Client: The target is ferroxidase, from Coccoidea.
Target sequence: MNCVLSSRLFSRLFPLQFSHLKLVESKYLSTSQFEEIADETLESIHEYVDDLIEDCNHLEDTDSAFSSGVLTINFGKKYGTYVINRQTPNQQIWLSSPSSGPKRYDYLAKIDAWVYKRNNQSLHELLQTEIPAIVEKEVNFFKCEHSGSEKNS
Starting binder sequence: MAEFFGMTEEQYEFFSALIEKLPDEPEGGLDPETVLEVLSEALSDDNEKQLEIFYNYASGYLKDLNDEDDLMDLIVFLNAFKILKRQENQ

In silico complex, binder last:
């Protein structure tokens, strides 16, 4: 089947905005609580990635930056750039992977993790899966904040 | 173009032109209705080449444009692309 966008498909792609409101309502965090938890998550990932890329001699033009709720991790032209940002209106962390595409993470307080509900994979699990091959060493993103990891040991 | 690994030069040019038509809202995310309007205009000229370029990129994660989750994943991608384009222009 050819996926051709048309004016009829356009009008049918967005059911009433109430569907979007129901998805947002399932999160019950205040705006300030969401932004605090999201920024802690992104800052801890930023700090860990900064350490990881410091010794990556096989990568050119690597960089990571976190500002105003936006974390970018540039692994150079070969591997591309991750963009991970807090998205306050949806109370989500949004991620675009240069290899696996876009993801939308909801915070699940019971496990203290950010989970993409379409595949039940966490933000930190995605990074744990994808980043080792880029930096060519073992990593442990589960040490980062809000990774769903036990912090008692 | 290498910033979006797996993206051809044609795909990069298509999405760059698309992003230029979106509002520059530094504090808000992309509005889904606005994105759909701009995308519909970009694909409305019966330009099968542009449809092919878009579909070949999006087919990896955008299986059904009637599916709200697929559309939202496209919005996430466009938001990231816009962020990187803004940083490139500094």
């Amino acid at each position: 089947m050819n996926c051709v966008l048309s004016s009829r498909l356009f009008s049918r792609l967005f059911p009433l905005q109430f569907s979007h409101l129901k998805l947002v309502e399932s999160k019950y965090l205040s705006t300030s609580q969401f932004e605090e938890i999201a920024d802690e998550t992104l800052e801890s990932i930023h700090e860990y990635v900064d350490d990881l890329i410091e010794d990556c001699n096989h990568l050119e033009d690597t960089d990571s930056a976190f500002s105003s709720g936006v974390l970018t991790i540039n692994f150079g032209k070969k591997y591309g750039t991750y963009v991970i940002n807090r998205q306050t209106p949806n109370q989500q962390i949004w991620l675009s992977s240069p290899s696996s595409g876009p993801k939308r993470y909801d915070y699940l307080a019971k496990i203290d993790a950010w989970v993409y509900k379409r595949n039940n994979q966490s933000l930190h699990e995605l990074l744990q899966t994808e980043i080792p091959a880029i930096v060519e060493k073992e990593v442990n993103f589960f040490k980062c904040e809000h990774s769903g990891s036990e912090k008692n040991s | 173009m290498a910033e979006f690994f797996g993206m051809t030069e044609e795909q990069y040019e298509f999405f760059s032109a698309l992003i230029e038509k979106l509002p520059d809202e530094p504090e808000g995310g992309l509005d889904p209705e606005t994105v759909l309007e701009v995308l519909s205009e970009a694909l409305s000229d019966d330009n099968e080449k542009q449809l092919e370029i878009f579909y070949n990129y999006a087919s990896g994660y955008l299986k059904d444009l009637n599916d709200e989750d697929d559309l939202m994943d496209l919005i996430v991608f466009l938001n990231a692309f816009k962020i990187l384009k803004r940083q490139e222009n500094q």
Every structure here is computed, and every statement about binding is a prediction read from those models, not a measurement. The first candidate carries Met72→Glu + Val76→Ala + Leu84→Val, all on the binder's helix 4. How does it compare with the starting design?

Consultant: It is expected to be a weaker binder, so the starting design stays the current lead. Met72 lies against the target's Trp94 and Arg104; Glu72 gains a salt bridge with Arg104 but loses Trp94. Ala76 gives up Pro102 while keeping Trp94 and Arg104, and Val84 has only a slight contact with Val83, where Leu84 also covered Thr81. The likely reason is lost nonpolar contact, though the three mutations can't be separated.

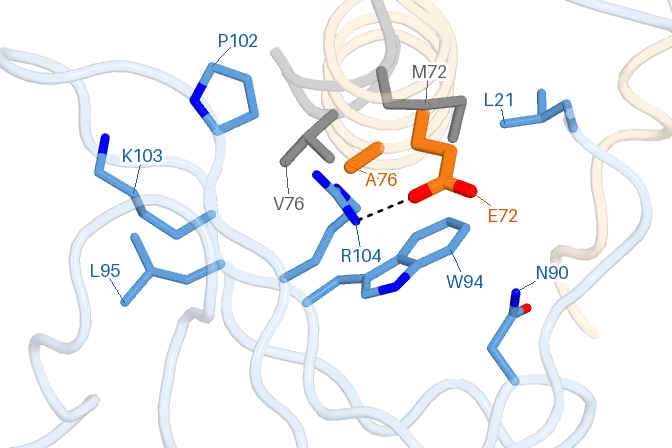
Binder mutations Met72→Glu and Val76→Ala beside target residues Trp94, Pro102 and Arg104, with the old side chains gray, the new ones orange and the target's residues blue. These views use one predicted model apiece and draw its polar contacts as dashes; the description keeps to bonds found in a majority of the models.

Client: Next, Tyr61→Phe on helix 3 + Asp69→Glu + Ala80→His on helix 4. What happens to the starting design with these?

Consultant: This candidate is expected to be a stronger binder, and it becomes the current lead. The biggest change in contacts is at position 80. Ala80 touches only the target's Val83; His80 also reaches Trp94, Leu95 and Ser96, and its side chain hydrogen-bonds to Asn85, to Ser96 and to the backbone of Ser96. Phe61 stays against Pro102, and Glu69 keeps its salt bridge with Arg104. A larger, polar aromatic side chain plausibly suits this mixed patch, but the gain belongs to the set.

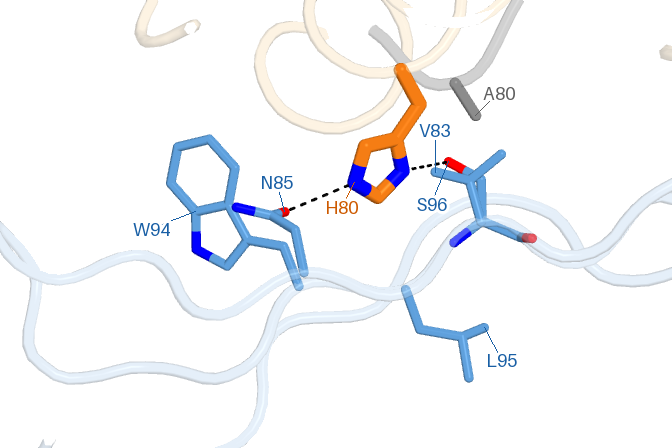
Binder mutation Ala80→His beside target residues Val83, Asn85, Trp94, Leu95 and Ser96.

Client: Now Leu65→Glu, in a loop, + Met72→Tyr on helix 4. Does the current lead gain or lose?

Consultant: The pair is expected to hurt, and the lead is unchanged. That isn't obvious at position 72: Tyr72 keeps Met72's contacts with the target's Leu21, Trp94 and Arg104, then adds Phe18 and a hydrogen bond to Asn90. At position 65, the leucine sat against Leu13, while Glu65 lies against Leu5 and Phe10. A charged side chain beside nonpolar ones may be the cost, but the contacts don't settle it.

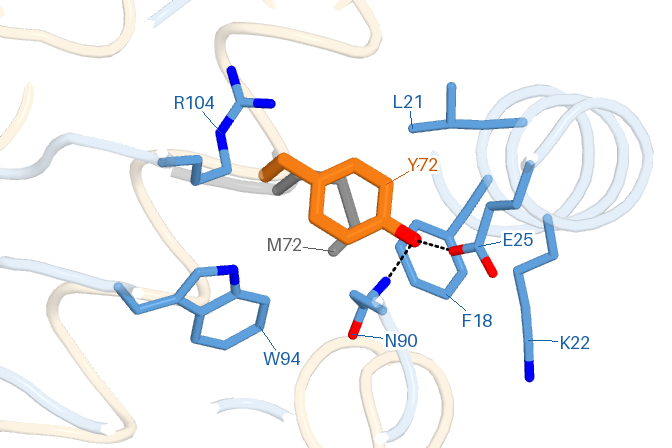
Binder mutation Met72→Tyr beside target residues Phe18, Leu21, Asn90, Trp94 and Arg104.

Client: Then Val76→Ala + Asn79→Ser, both on helix 4. Where does that leave the candidate?

Consultant: About level with the current lead, which therefore stays in place. Ala76 lets go of the target's Pro102 but holds Trp94 and Arg104, and Ser79 keeps the contact with Trp94 that Asn79 had. Elsewhere, Glu69 picks up a salt bridge with Lys117, while a few contacts with the target's Leu5, Phe18 and Leu21 disappear. Gains and losses may simply offset each other.

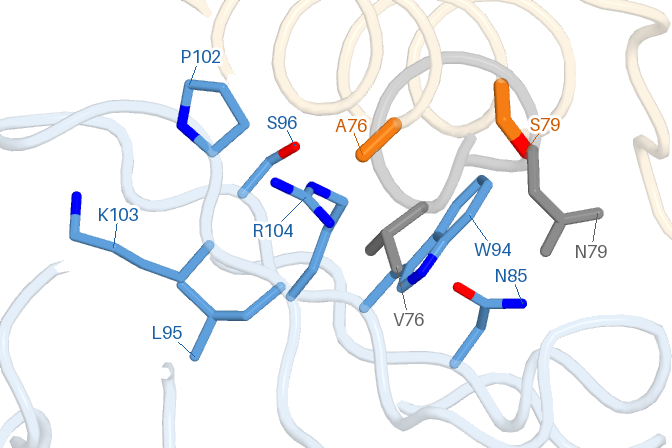
Binder mutations Val76→Ala and Asn79→Ser beside target residues Asn85, Trp94, Pro102 and Arg104.

Client: What about Val76→Ser + Phe77→Trp, again on helix 4?

Consultant: That candidate is expected to be a weaker binder than the current lead, which is kept. The contacts at the mutated positions explain little. Ser76 retains Trp94 and Arg104 and loses Pro102, just as Ala76 did, and Trp77 still rests on Pro102 as Phe77 does. The binder does shift, and its contacts with the target's Leu5, Phe10 and Leu13 go. Whether the serine, the larger tryptophan or both are to blame stays open.

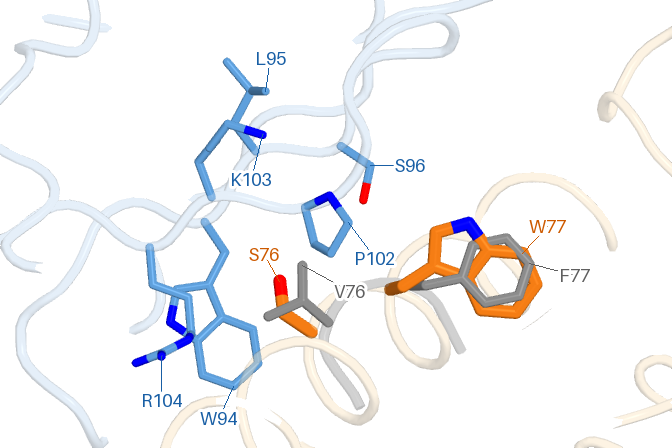
Binder mutations Val76→Ser and Phe77→Trp beside target residues Trp94, Pro102 and Arg104.

Client: Moving to the edge of the interface: Pro32→Lys on helix 2 + Asn66→Glu in a loop. Is there an effect?

Consultant: No clear one; the candidate is expected to bind about as well as the current lead, so nothing is carried forward. Glu66 forms a salt bridge with the target's Arg8, a sensible pairing of opposite charges, where Asn66 made only slight contacts. Against that, Lys32 loses Pro32's contact with Phe18, and neighboring Glu33 and Leu36 leave Phe18 too. The new charge pair may be paid for by those losses.

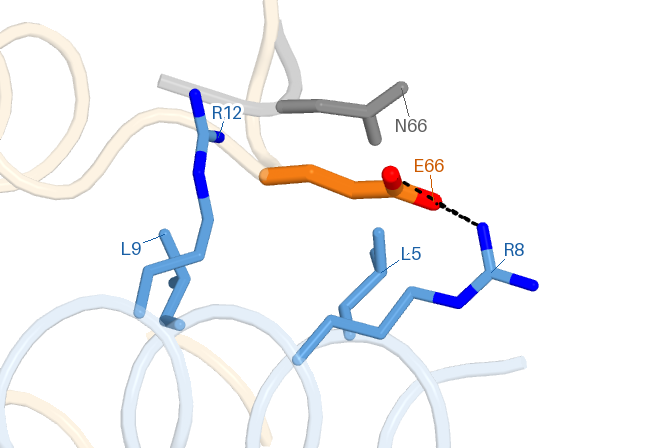
Binder mutation Asn66→Glu beside target residues Leu5, Arg8, Leu9 and Arg12, with the old binder laid onto the new pose.

Client: And Leu51→Lys on helix 3 + Met72→Leu + His80→Asn on helix 4?

Consultant: Again roughly even with the current lead, which stays. Lys51 gives up the leucine's contact with the target's Leu5, and Leu72 keeps Arg104 but not Leu21 or Trp94. Asn80 holds on to Val83 and a hydrogen bond to Ser96, and its own backbone isn't involved: the side chain bonds to the backbone of Val83. It loses Trp94, Leu95 and Asn85. Fewer contacts with no predicted penalty is a result the contacts don't explain.

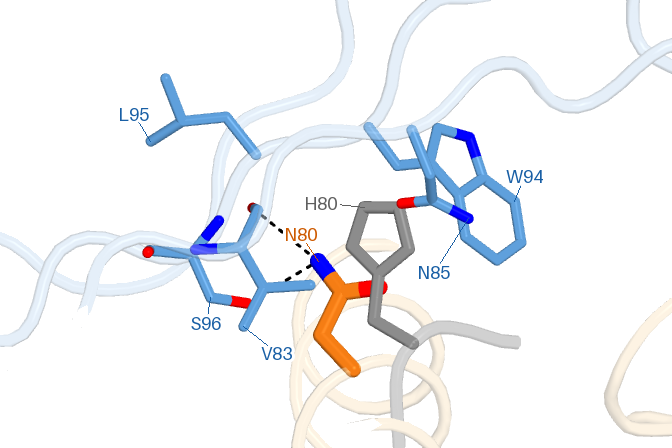
Binder mutation His80→Asn beside target residues Val83, Asn85, Trp94, Leu95 and Ser96.

Client: Suppose Leu51→Lys is combined with Val76→Ala instead, leaving Met72 and His80 alone.

Consultant: This pair is expected to help, and the candidate becomes the current lead. Lys51 has no steady contact with the target, and Ala76 keeps Trp94 and Arg104 without Pro102. Glu69 now makes a salt bridge with Lys117 as well as Arg104, though several helix 2 contacts with Phe18 are lost. One possibility is that the smaller alanine lets helix 4 settle better. Both mutations have appeared in candidates that gained nothing, so neither can be credited alone.

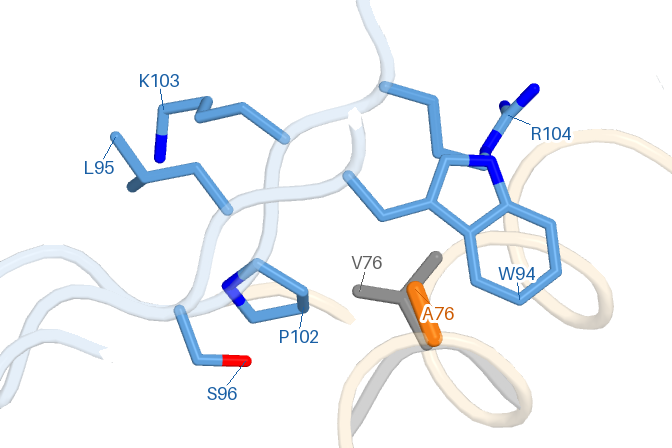
Binder mutation Val76→Ala beside target residues Trp94, Pro102 and Arg104.

Client: With that lead, take Phe5→Tyr and Glu27→Arg, both in loops, + Glu69→Gln on helix 4. How does it fare?

Consultant: It is expected to be a weaker binder, and the lead holds. Gln69 keeps the backbone hydrogen bonds to the target's Arg104 and Arg118, and its side chain still hydrogen-bonds to Arg104. The salt bridges with Arg104 and Lys117 are gone, since glutamine carries no charge. That is a plausible cause. Positions 5 and 27 make at most slight contacts before and after, but they changed too.

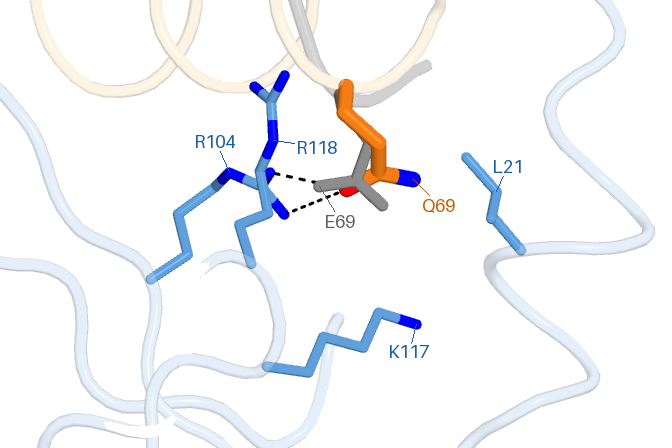
Binder mutation Glu69→Gln beside target residues Arg104, Lys117 and Arg118, with the old binder laid onto the new pose.

Client: Next come three helix 4 mutations: Glu69→Val + Ala76→Trp + Leu84→Phe.

Consultant: Together they are expected to hurt badly, so the current lead remains. The model finds no placement it can trust, which leaves no new contacts to read. In the lead, Glu69 pairs with Arg104 and Lys117, Ala76 fits against Trp94 and Arg104, and Leu84 covers Thr81 and Val83. Losing the charge at 69 and forcing bulk in at 76 are both plausible causes, and the predictions can't divide the blame.

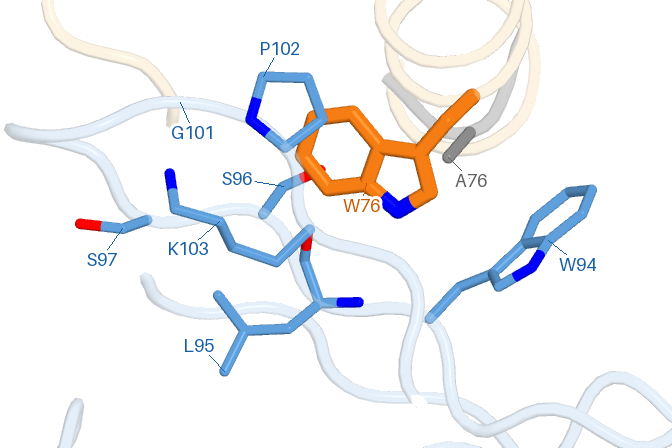
Binder mutation Ala76→Trp near target residues Trp94, Leu95, Pro102 and Lys103, with the variant laid onto the earlier design's pose.

Client: Now Ala42→Thr on helix 2 + Gly60→Trp on helix 3 + Glu88→Ala on helix 4. None of the three original residues has a steady contact with the target. What changes?

Consultant: The candidate is expected to be a stronger binder and takes over as the current lead. Trp60 creates a contact where there was none, lying against the target's Pro98, Ser99, Ser100 and Gly101. A broad aromatic side chain can cover a loop of small residues like this one, which probably matters. Thr42 and Ala88 still don't reach the target, and Ala2 gains a contact with Lys77. The three were not tested apart.

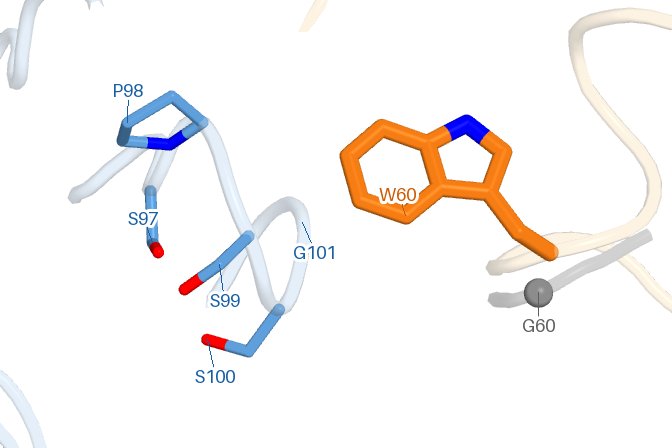
Binder mutation Gly60→Trp beside target residues Pro98, Ser99, Ser100 and Gly101.

Client: From this lead, try Phe5→Glu in a loop + Phe61→Tyr on helix 3 + Leu84→Arg on helix 4.

Consultant: A large loss is predicted, and the lead is kept. Phe5 now lies against the target's Val83 and Ser96, but Glu5 has only a faint contact with Pro98. Tyr61 loosens its hold on Pro102, Arg84 stays on Val83, and Trp60 drops Pro98 and Ser99. Putting charge at two nonpolar positions is a likely part of the problem, but its share is unknown.

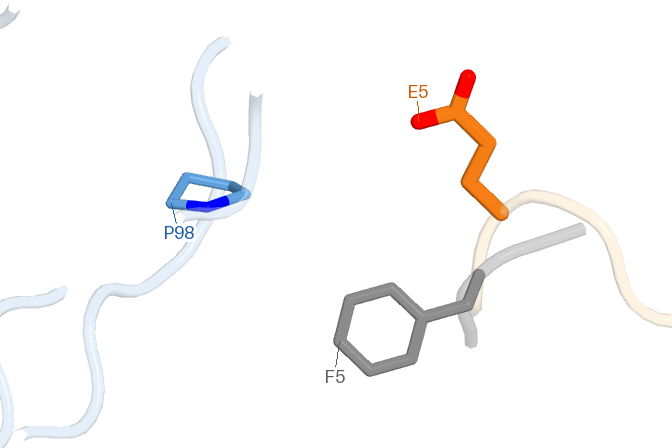
Binder mutation Phe5→Glu near target residue Pro98, with the old binder laid onto the new pose.

Client: How about Phe61→Val on helix 3 + Ile75→Tyr + His80→Tyr on helix 4?

Consultant: This one is expected to be a far weaker binder, so the lead doesn't change. No reliable pose emerges, and only the old contacts can be described: Phe61 on Pro102, Ile75 on Trp94, and His80 among Val83, Asn85, Trp94, Leu95 and Ser96. The added size at 75 and 80 may not fit, but that is a guess without a pose to support it.

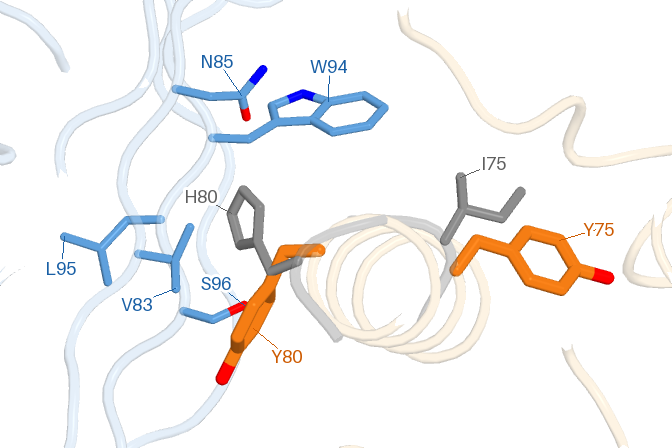
Binder mutations Ile75→Tyr and His80→Tyr near target residues Val83, Asn85, Trp94 and Ser96, with the variant laid onto the earlier design's pose.

Client: Then a pair, Phe61→Tyr on helix 3 + Glu69→Leu on helix 4?

Consultant: The pair is expected to hurt severely; the current lead stays. The binder is modeled in a different pose, with Tyr61 only grazing the target's Trp94 instead of resting on Pro102. Leu69 sits against Leu21 and has none of Glu69's bonds to Arg104, Arg118 or Lys117. Leucine can't replace a negative charge facing basic residues, a probable factor, though Tyr61 changed at the same time.

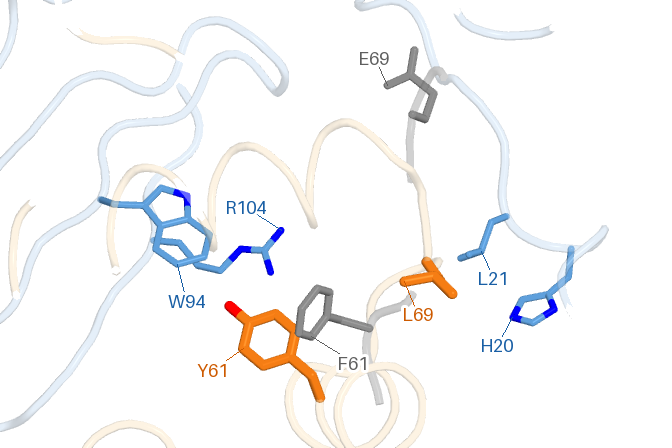
Binder mutations Phe61→Tyr and Glu69→Leu near target residues His20, Leu21, Trp94 and Arg104, with the old binder laid onto the new pose.

Client: Consider Phe5→Ile in a loop + Phe61→Trp on helix 3 + Leu84→Met on helix 4, all nonpolar replacements.

Consultant: The candidate is expected to be a weaker binder, and the lead is retained. Trp61 keeps Pro102 and even adds Gly101, while Met84 stays on Val83. Ile5, however, loses Val83 and Ser96, and contacts also vanish between Trp60 and Pro98 and between Met72 and Trp94. The smaller, non-aromatic side chain at 5 may reach less well, but the mutations came together.

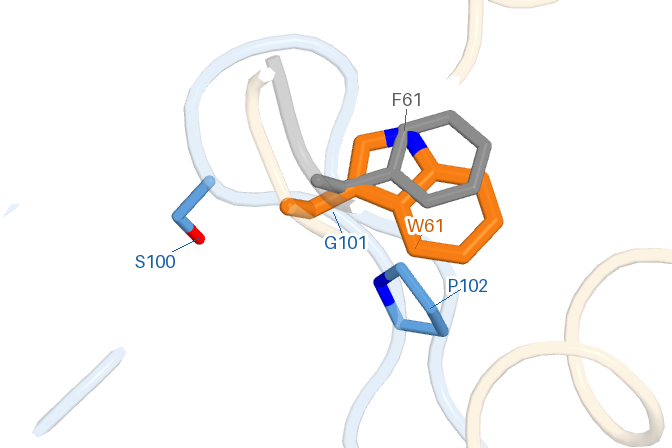
Binder mutation Phe61→Trp beside target residues Ser100, Gly101 and Pro102.

Client: And Glu27→Gln in a loop + Phe61→Asn on helix 3 + Phe77→Trp on helix 4?

Consultant: Much weaker binding is expected, leaving the lead as it is. Asn61 has only light contacts with the target's Ser100, Pro102, Lys103 and Tyr116 in place of Phe61's firm one with Pro102. Trp77 still covers Pro102, and Trp60 moves onto it while leaving Pro98. A small polar side chain is a poor substitute for an aromatic one against proline, which may account for part of the loss.

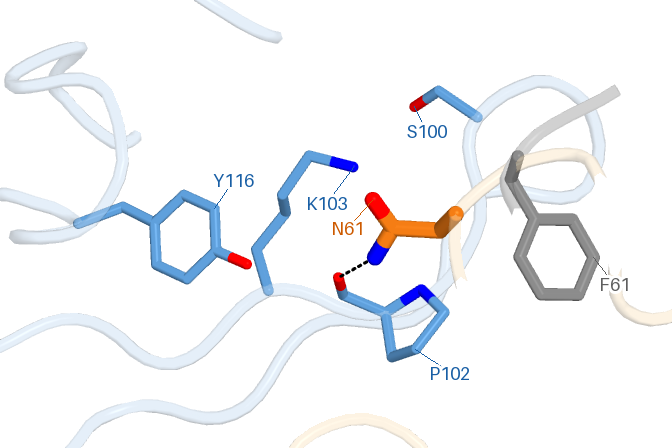
Binder mutation Phe61→Asn beside target residues Ser100, Pro102, Lys103 and Tyr116.

Client: Last, Trp60→Thr on helix 3 + Glu69→Leu + Asp73→Trp on helix 4.

Consultant: This is expected to hurt badly too, and the current lead stands. The model again offers no dependable pose. At stake are Trp60's cover of the loop from Pro98 to Gly101, Glu69's salt bridges with Arg104 and Lys117, and Asp73's salt bridges with Arg104 and Arg118 plus its hydrogen bond to Tyr116. Removing two negative charges opposite basic residues is a likely contributor.

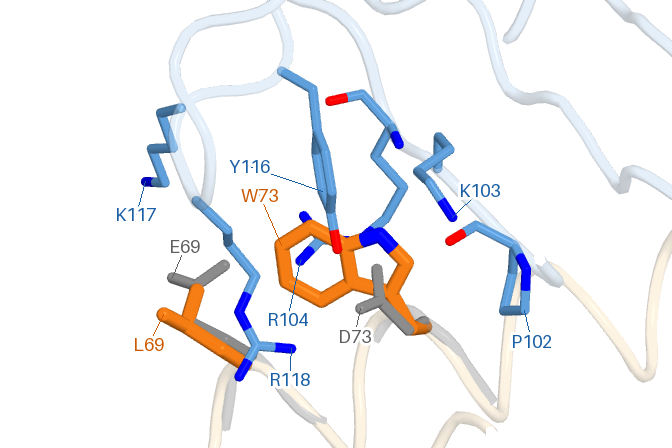
Binder mutations Glu69→Leu and Asp73→Trp near target residues Arg104, Tyr116, Lys117 and Arg118, with the variant laid onto the earlier design's pose.

Client: So which design finishes on top?

Consultant: The one that gained Ala42→Thr + Gly60→Trp + Glu88→Ala, on top of the mutations carried forward earlier. It is expected to be a far stronger binder than the starting design, and its interface is modeled with confidence.
Final binder sequence: MAEFFGMTEEQYEFFSALIEKLPDEPEGGLDPETVLEVLSETLSDDNEKQKEIFYNYASWFLKDLNDEEDLMDLIAFLNHFKILKRQANQ

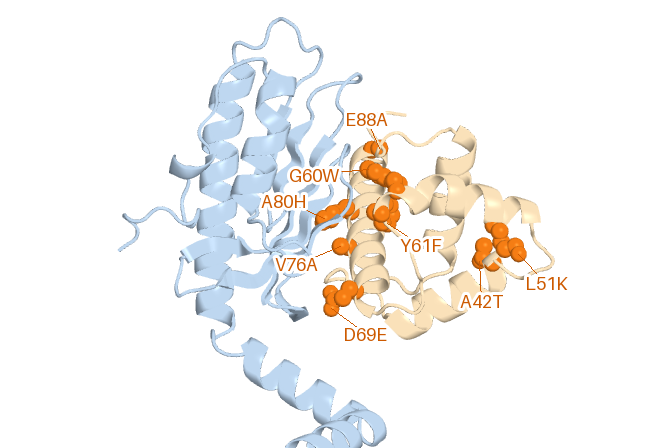
The whole final complex, with the target pale blue, the binder pale orange and the side chains that differ from the start shown as orange spheres.

Client: What does this target want from a binder?

Consultant: The predictions favor a helix 4 with an acidic side and a nonpolar side. Asp67, Glu69, Asp70 and Asp73 face the target's Arg104, Lys117 and Arg118. Every candidate that took the charge from 69 is predicted to be weaker, always alongside other mutations; 67 and 70 were never varied.

Around the target's Trp94, the models favor Met72, Ile75 and a small Ala76. Glutamate or tyrosine at 72 came with losses, leucine with no change. Tryptophan at 76 came with a large loss. His80 suits the patch from Val83 to Ser96, though asparagine was tolerated in one mixture. Leu84 covers Val83, and none of its replacements came with a gain.

Aromatic side chains are favored at three more places: Phe61 on Pro102, Trp60 over the loop from Pro98 to Gly101, and Phe5 by Val83 and Ser96. Aromaticity alone isn't enough, since tyrosine and tryptophan at 61 also appeared in weaker candidates, as did tryptophan at 77.

What to avoid, then, is losing acids opposite the arginines, adding bulk at 76, and putting charge or small polar groups where Phe5 and Phe61 sit. Most of these mutations were tested in combination, so each lesson is a lean, not a proof.